# Shaping a minibinder for a DinB superfamily protein

The target is a DinB superfamily protein from Bacteroidota, or possibly one domain of it.

Target sequence: MHSSNTTSILREVYLAEIDKCLQELEQYPSDASLWTLAPGTLNSGGNLILHLAGNLLHFIGHTLGNSGYVRDREREFGAKDLSREQLRQELVEAREQVDRVLNGLYDQQLDEPYPIREFKGGKTIGYVLQVFLAHFSYHLGQLNYHRRITT

Starting binder sequence: GPPPPNTPEAQREFRAFMRFAREEYRSIKGSPVKSHNDAELGIEKAEALLERIKKFLAKYPQFRPSLKPIADKINALFDKLMEQLDRVGFRN

Computed backbone of the complex, before any changes:
């Protein structure tokens, strides 16, 4: 049975959240403004964007979709001067991988264990996709506020 | 076909790998989870360790029964960290 109703909704919502992130990126007034820190915080807008892209590229693109992506968390939290275009490319690639992987799923697969291959865990693909959607939306809120209070 | 021979080299590599895997598991399990970043880092480390076990078993499949118990613990740790990922967003 090849229903894709739920996976299509997940794909639509994921892509819409990534598109909101791209819209936030475009609203920063300059490349430099992406790298300022709000008082009492440790992550700039640029770091939040790299983190969001790296999370999706790893957990959806690579783990679920076998892309071969190699994550660099030190770069995500340590970078300070990437251009808007470099950040856009990270988000565009993440969008492409989420689109590819979720478009290839059907509803029954959401009840399968998340593929930590060889040694299956108990958490399902559906569970993990919902957790990372919530995670993305959480940081998207932080990104919006970062832009509003630092620019 | 027949399983790979259980040579002294294979046993030496297995003992070294088992020590590494146990140490890494304890490090992940013992790391405090105070933020989304802490939980996500733990998740990635657990996943990477399972990939390392998979690669080791591709070379030495005869050790699968010996590695299964620790792999099961790492899977349980992954699941626990996934549960914690959203919850740490509500801590002060």
């Amino acid at each position: 049975m090849h229903s894709s109703n739920t996976t299509s909704i997940l794909r639509e919502v994921y892509l819409a959240e990534i598109d909101k992130c791209l819209q936030e990126l475009e609203q920063y007034p300059s490349d430099a403004s992406l790298w300022t820190l709000a008082p009492g915080t440790l992550n700039s807008g640029g770091n939040l964007i790299l983190h969001l892209a790296g999370n999706l590229l790893h957990f959806i693109g690579h783990t679920l979709g076998n892309s071969g992506y190699v994550r660099d968390r030190e770069r995500e939290f340590g970078a300070k001067d990437l251009s808007r275009e470099q950040l856009r490319q990270e988000l565009v690639e993440a969008r492409e991988q989420v689109d590819r992987v979720l478009n290839g799923l059907y509803d029954q697969q959401l009840d399968e264990p998340y593929p930590i291959r060889e040694f299956k865990g108990g958490k399902t693909i559906g569970y993990v996709l919902q957790v990372f959607l919530a995670h993305f939306s959480y940081h998207l809120g932080q990104l919006n506020y970062h832009r509003r209070i630092t620019t | 076909g027949p399983p790979p021979p259980n040579t002294p080299e294979a046993q030496r590599e297995f003992r070294a790998f088992m020590r590494f895997a146990r140490e890494e598991y304890r490090s992940i399990k013992g790391s405090p989870v105070k933020s989304h970043n802490d939980a996500e880092l733990g998740i990635e480390k657990a996943e990477a360790l399972l990939e390392r076990i998979k690669k080791f078993l591709a070379k030495y499949p005869q050790f699968r029964p010996s590695l299964k118990p620790i792999a099961d613990k790492i899977n349980a740790l992954f699941d626990k960290l996934m549960e914690q990922l959203d919850r740490v967003g509500f801590r002060n």

All structures and binding effects described here come from computation, not measurement.

## Where helices 2 and 3 meet the target

Assume L41Q/E83D/L85N is introduced into the starting binder, our first template. Is binding predicted to drop? Yes, it is. On binder helix 2, Q41 rests against target R73 just as the leucine does. On helix 3, D83 keeps the salt bridge to target K123 and adds a hydrogen bond to Y127. But where L85 packs against target V131 and F132, N85 only grazes F132, and binder E40 also loses its hydrogen bond to target H51. A polar side chain may suit that hydrophobic patch poorly, though no edit is tested alone. The template stays.

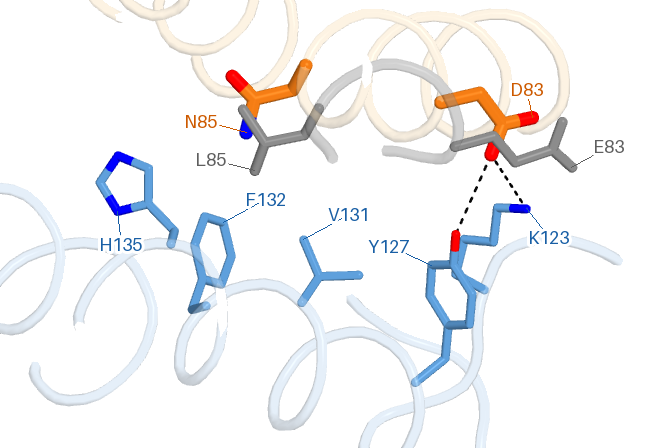
E83D/L85N beside target K123, Y127, V131 and F132, with old side chains in gray, new ones in orange and target residues in blue. In every panel, a dashed line is a polar contact in that particular model; the text goes by what most predictions agree on, which may be fewer bonds.

Consider E44D/N75Y/M82L. Does it raise, lower or preserve binding? It lowers predicted binding, so the variant is set aside. Binder E44 forms salt bridges with target R71 and R73, while the shorter D44 keeps only the bridge to R71. Y75 moves a hydrogen bond from the backbone of target F119 to that of I116, and L82 lacks the methionine's contact with target V128. Reduced reach at 44 or 82 could explain the decline.

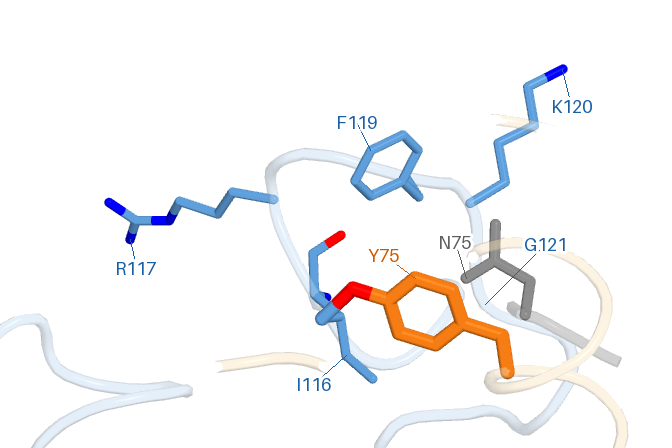
N75Y near target I116, F119 and K120.

What would you predict F78Y/E83D does to complex formation? It is predicted to be strongly disfavoured, and the template is kept. Binder F78 normally sits against target Y114 and I116, with E83 paired to target K123, but this variant has no reliable bound structure to compare. Since the earlier variant carrying E83D still docks, the tyrosine's added hydroxyl is a suspect, though an unproven one.

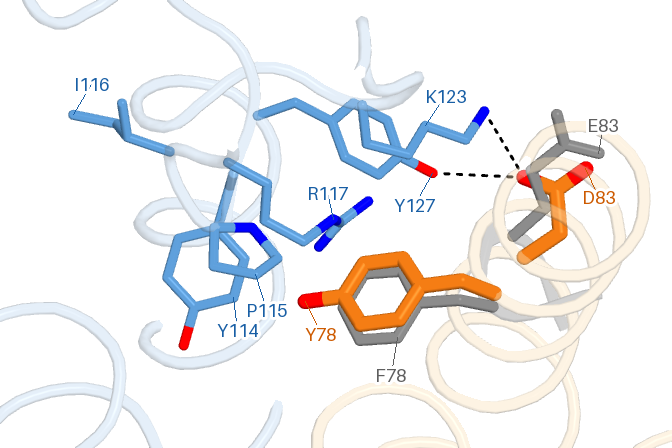
F78Y/E83D with target Y114, I116 and K123.

## Along the target's 113–123 loop

Suppose D79G is introduced on helix 3. Is binding predicted to drop? No, it is predicted to rise, and this variant becomes the template. D79 lies against target G122 and K123 and hydrogen-bonds to the K123 backbone, whereas glycine hardly reaches K123. Elsewhere, binder E47 and L50 gain packing against target P115, while binder R64 loses its salt bridge to target E118. The local contacts alone do not explain the gain; removing the side chain may let the helices settle differently against the loop.

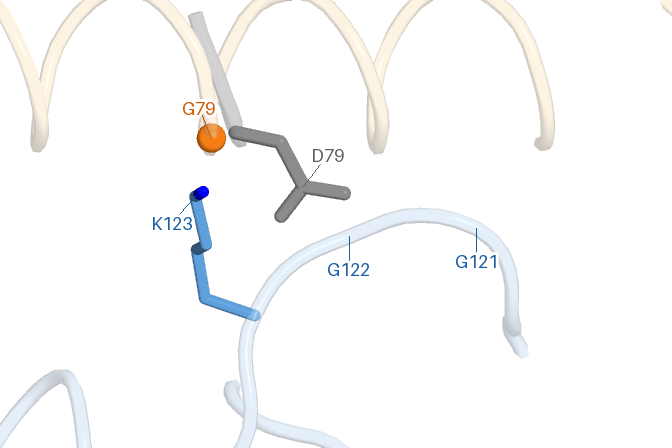
D79G beside target G121, G122 and K123.

Consider N75Q/F78M/L85F, all on helix 3. Does binding rise, fall or hold? It is predicted to rise, and all three edits are carried forward. In the template, N75 hydrogen-bonds to the target backbone at F119 and K120; the longer Q75 bonds at I116 and F119 and packs against P115. M78 keeps the phenylalanine's contacts with target Y114 and P115 but gives up V128. F85 adds target V131 to the leucine's current partners, F132 and H135. A closer fit to the loop and fuller hydrophobic coverage are plausible reasons, but the credit belongs to the set.

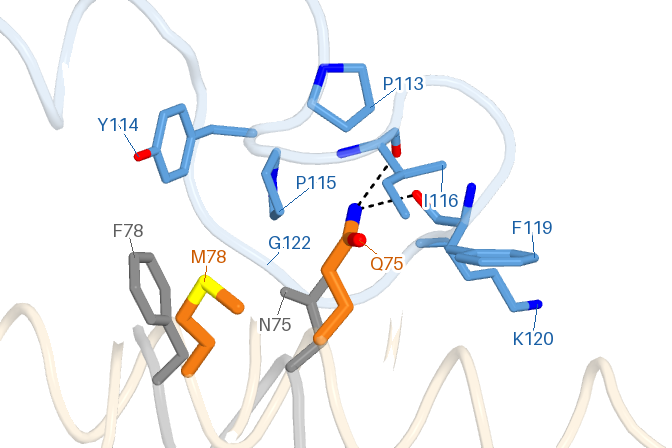
N75Q/F78M against target Y114, P115, I116 and F119.

## Around the target's arginines and F59

What outcome would you expect from E44S/F85M? Complex formation is predicted to be strongly disfavoured, and neither edit is kept. Binder E44 packs against target H58 and F59 and bridges to R71 and R73, while the small, neutral serine scarcely reaches any of them. M85 retains target F132 and H135 but loses V131. The lost charge pairing is a likely contributor, consistent with the E44D variant, although both include other edits.

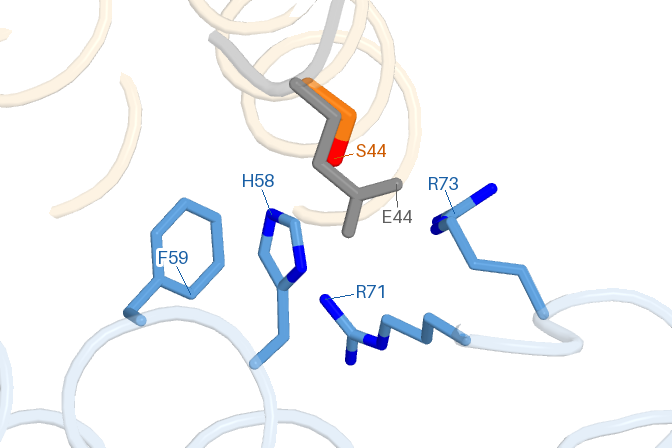
E44S with target H58, F59, R71 and R73.

Assume E40L/A76L is introduced. Is binding predicted to drop? Yes, sharply, so the template stands. On helix 2, E40 hydrogen-bonds to target N55 and forms salt bridges with R71 and R73. Leucine offers only nonpolar contact, with target F59 and F132. On helix 3, L76 touches target G121 as the alanine does, which points to the missing carboxylate at 40 as the likelier cause.

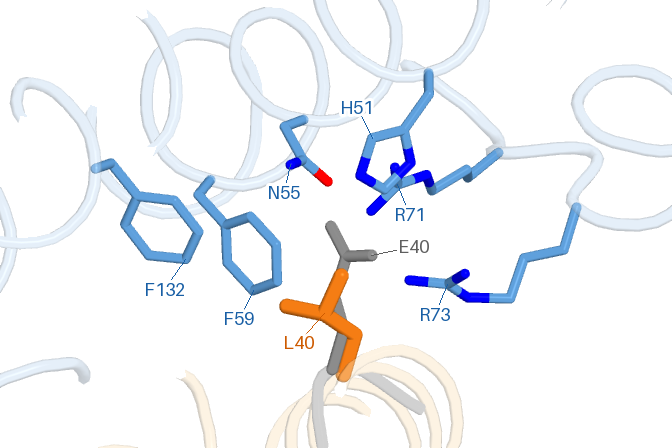
E40L among target N55, F59, R71, R73 and F132.

Take E47A/Q75E/E83R. Does it raise, lower or preserve binding? It greatly lowers predicted binding and is discarded. No dependable docked arrangement emerges, so only the template's contacts offer clues. Alanine cannot make the hydrogen bonds from binder E47 to target H58, T63 and Y114. Glutamate at 75 lacks the amide that can donate hydrogen bonds to the target's loop backbone, and arginine at 83 would put a positive charge beside target K123. Any of these could matter.

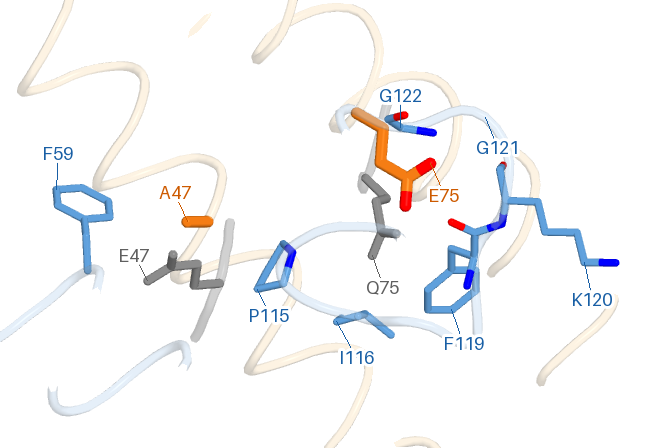
E47A/Q75E with target F59, P115, I116 and F119.

How would you expect E40N/I43V/A76T to affect complex formation? It is predicted to be heavily disfavoured, leaving the template in place. Here too the binder cannot be placed with confidence. Asparagine removes the charge that E40 presents to target R71 and R73, valine shortens a side chain resting on target F59, and threonine adds bulk near target G121. Alongside the E40L variant, this suggests that position 40 needs glutamate's charge, reach or both.

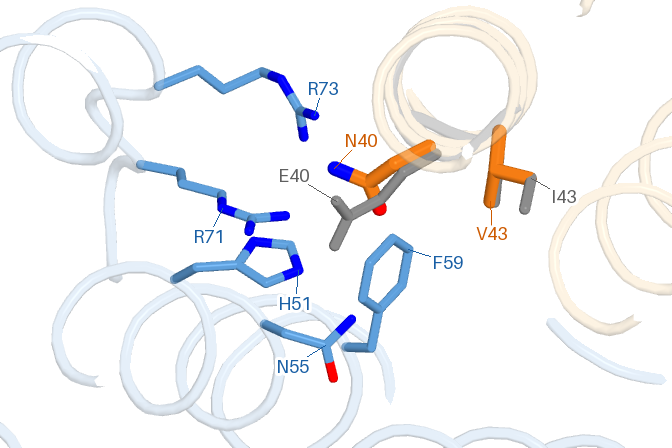
E40N/I43V laid onto the template's pose, near target N55, F59, R71 and R73.

## Across the binder's helical surfaces

Suppose F90D is introduced at the end of helix 3. Is binding predicted to drop? No, it is predicted to stay about level. F90 leans on target H139, while D90 contacts target Y138 and hydrogen-bonds to Q142. The exchange appears roughly even, and the template keeps F90.

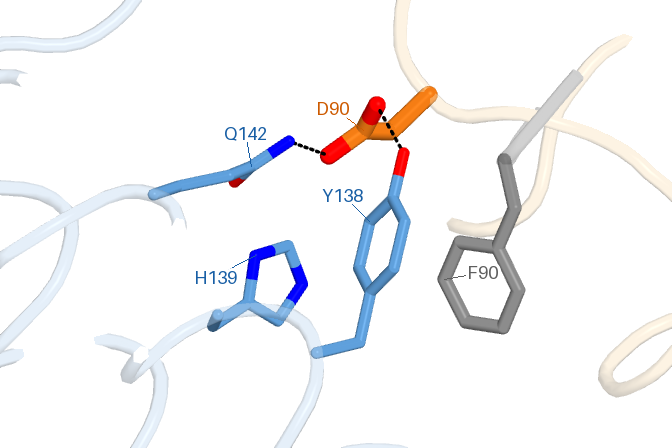
F90D near target Y138, H139 and Q142, with the old binder laid onto the new pose.

Consider D86M, a turn earlier on that helix. Does it strengthen, weaken or preserve binding? Predicted binding is roughly preserved. The aspartate only brushes target V131, whereas methionine packs against it. Binder M82 and F85 already contact that valine, so further coverage may add little. The edit is not retained.

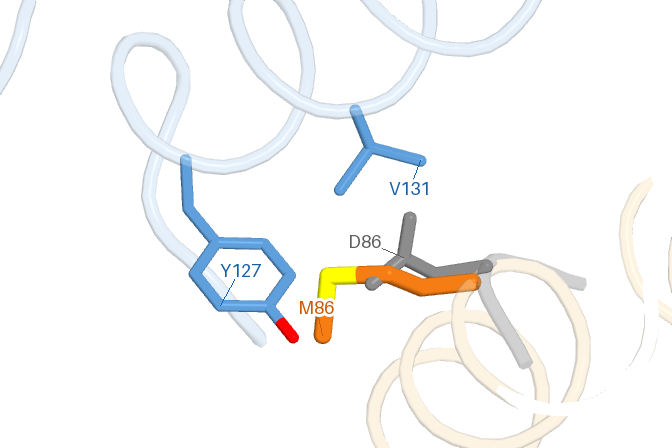
D86M beside target Y127 and V131.

What would you predict for L41K on helix 2? Complex formation is predicted to be essentially unaffected, and L41 stays. Both side chains lie against target R73. Lysine's hydrocarbon stem may stand in for leucine while its charged tip avoids the arginine.

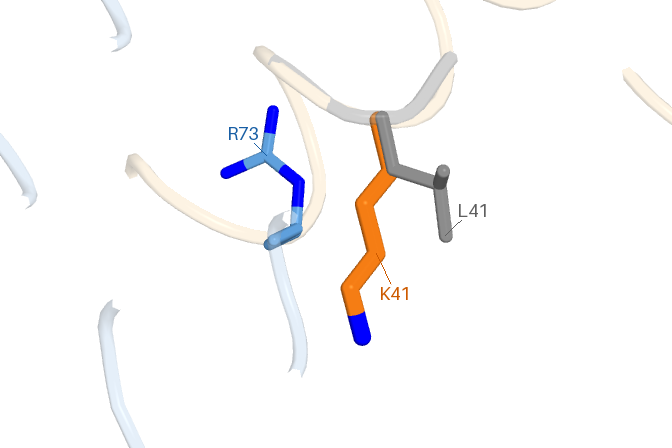
L41K next to target R73.

Assume A76T is introduced alone. Is binding predicted to fall? No, it should stay about level, and the template keeps its alanine. A76 touches target G121, while threonine only skims target K120, G121 and G122. That contact seems to matter little, so the earlier E40N/I43V/A76T decline more probably comes from the helix 2 edits.

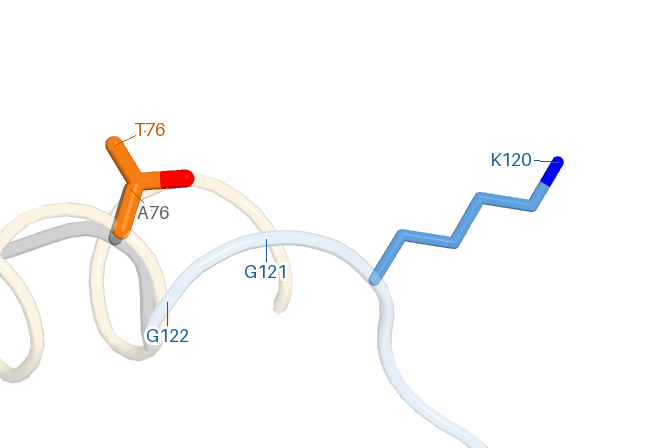
A76T beside target K120, G121 and G122.

Consider D72E/M82F on helix 3. Does it raise, lower or preserve binding? It raises predicted binding, and the variant becomes the template. E72 keeps the aspartate's packing and backbone hydrogen bond with target K120, and also reaches F119. F82 retains target V128 and F132 but trades the methionine's contacts with Y127 and V131 for Y114. Extra reach along the loop and a ring among aromatic neighbours could each help, but their contributions are not separated.

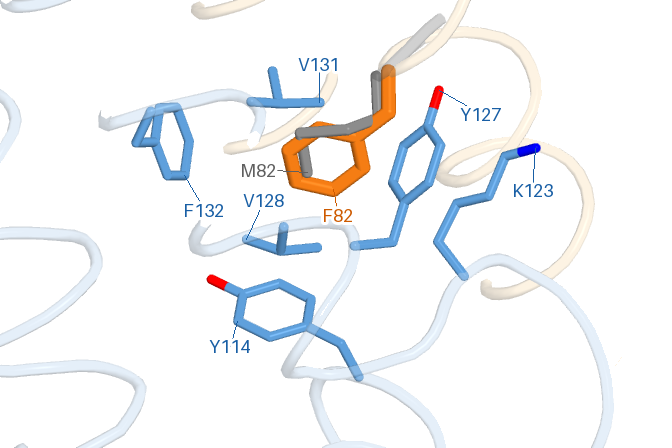
M82F among target Y114, Y127, V128, V131 and F132.

What would you expect Q11L, on helix 1, to do to complex formation? It is predicted to make little difference. Neither side chain makes lasting contact with the target, and although binder F90 gains packing against target Y138, the edit is not carried forward.

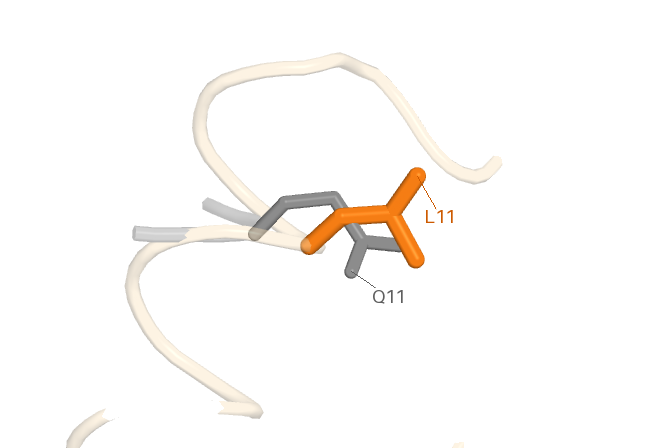
Q11L, with no target residue close enough to draw.

## The whole interface

The best design overall carries D72E/N75Q/F78M/D79G/M82F/L85F. It is predicted to bind far better than the starting binder, with a confidently modelled interface.

Its sequence: GPPPPNTPEAQREFRAFMRFAREEYRSIKGSPVKSHNDAELGIEKAEALLERIKKFLAKYPQFRPSLKPIAEKIQALMGKLFEQFDRVGFRN

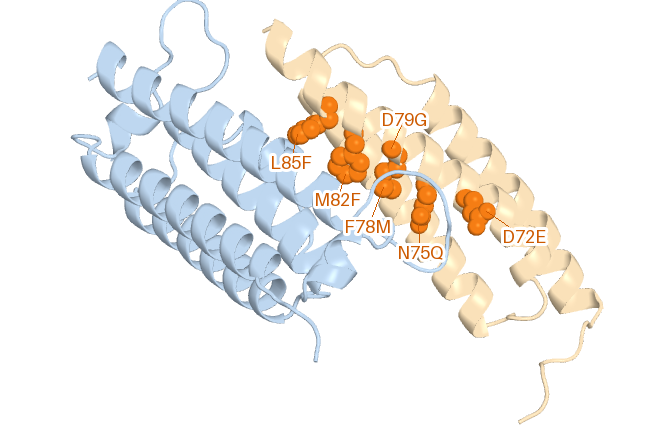
The final complex, with the target in pale blue, the binder in pale orange and side chains that differ from the start as orange spheres.

On binder helix 2, the predictions favour long acidic side chains: E40 and E44 for target R71 and R73, and E47 for hydrogen bonds to target H58, T63 and Y114. Binder I43 adds nonpolar contact with target F59.

On helix 3, they favour E72 and Q75 reaching the target's loop backbone, glycine at 79, and E83 opposite target K123. Hydrophobic M78, F82 and F85 cover the target surface running from Y114 and P115 to V128, V131, F132 and H135. Of the retained edits, only D79G shows its predicted benefit in isolation.

The single edits tried at binder positions 11, 41, 76, 86 and 90 change little. With the caution that the evidence comes from combined edits, the predictions argue against shortening or neutralising E40, E44 and E47, adding polar groups at 78 or 85, and placing an acid at 75 or a positive charge at 83.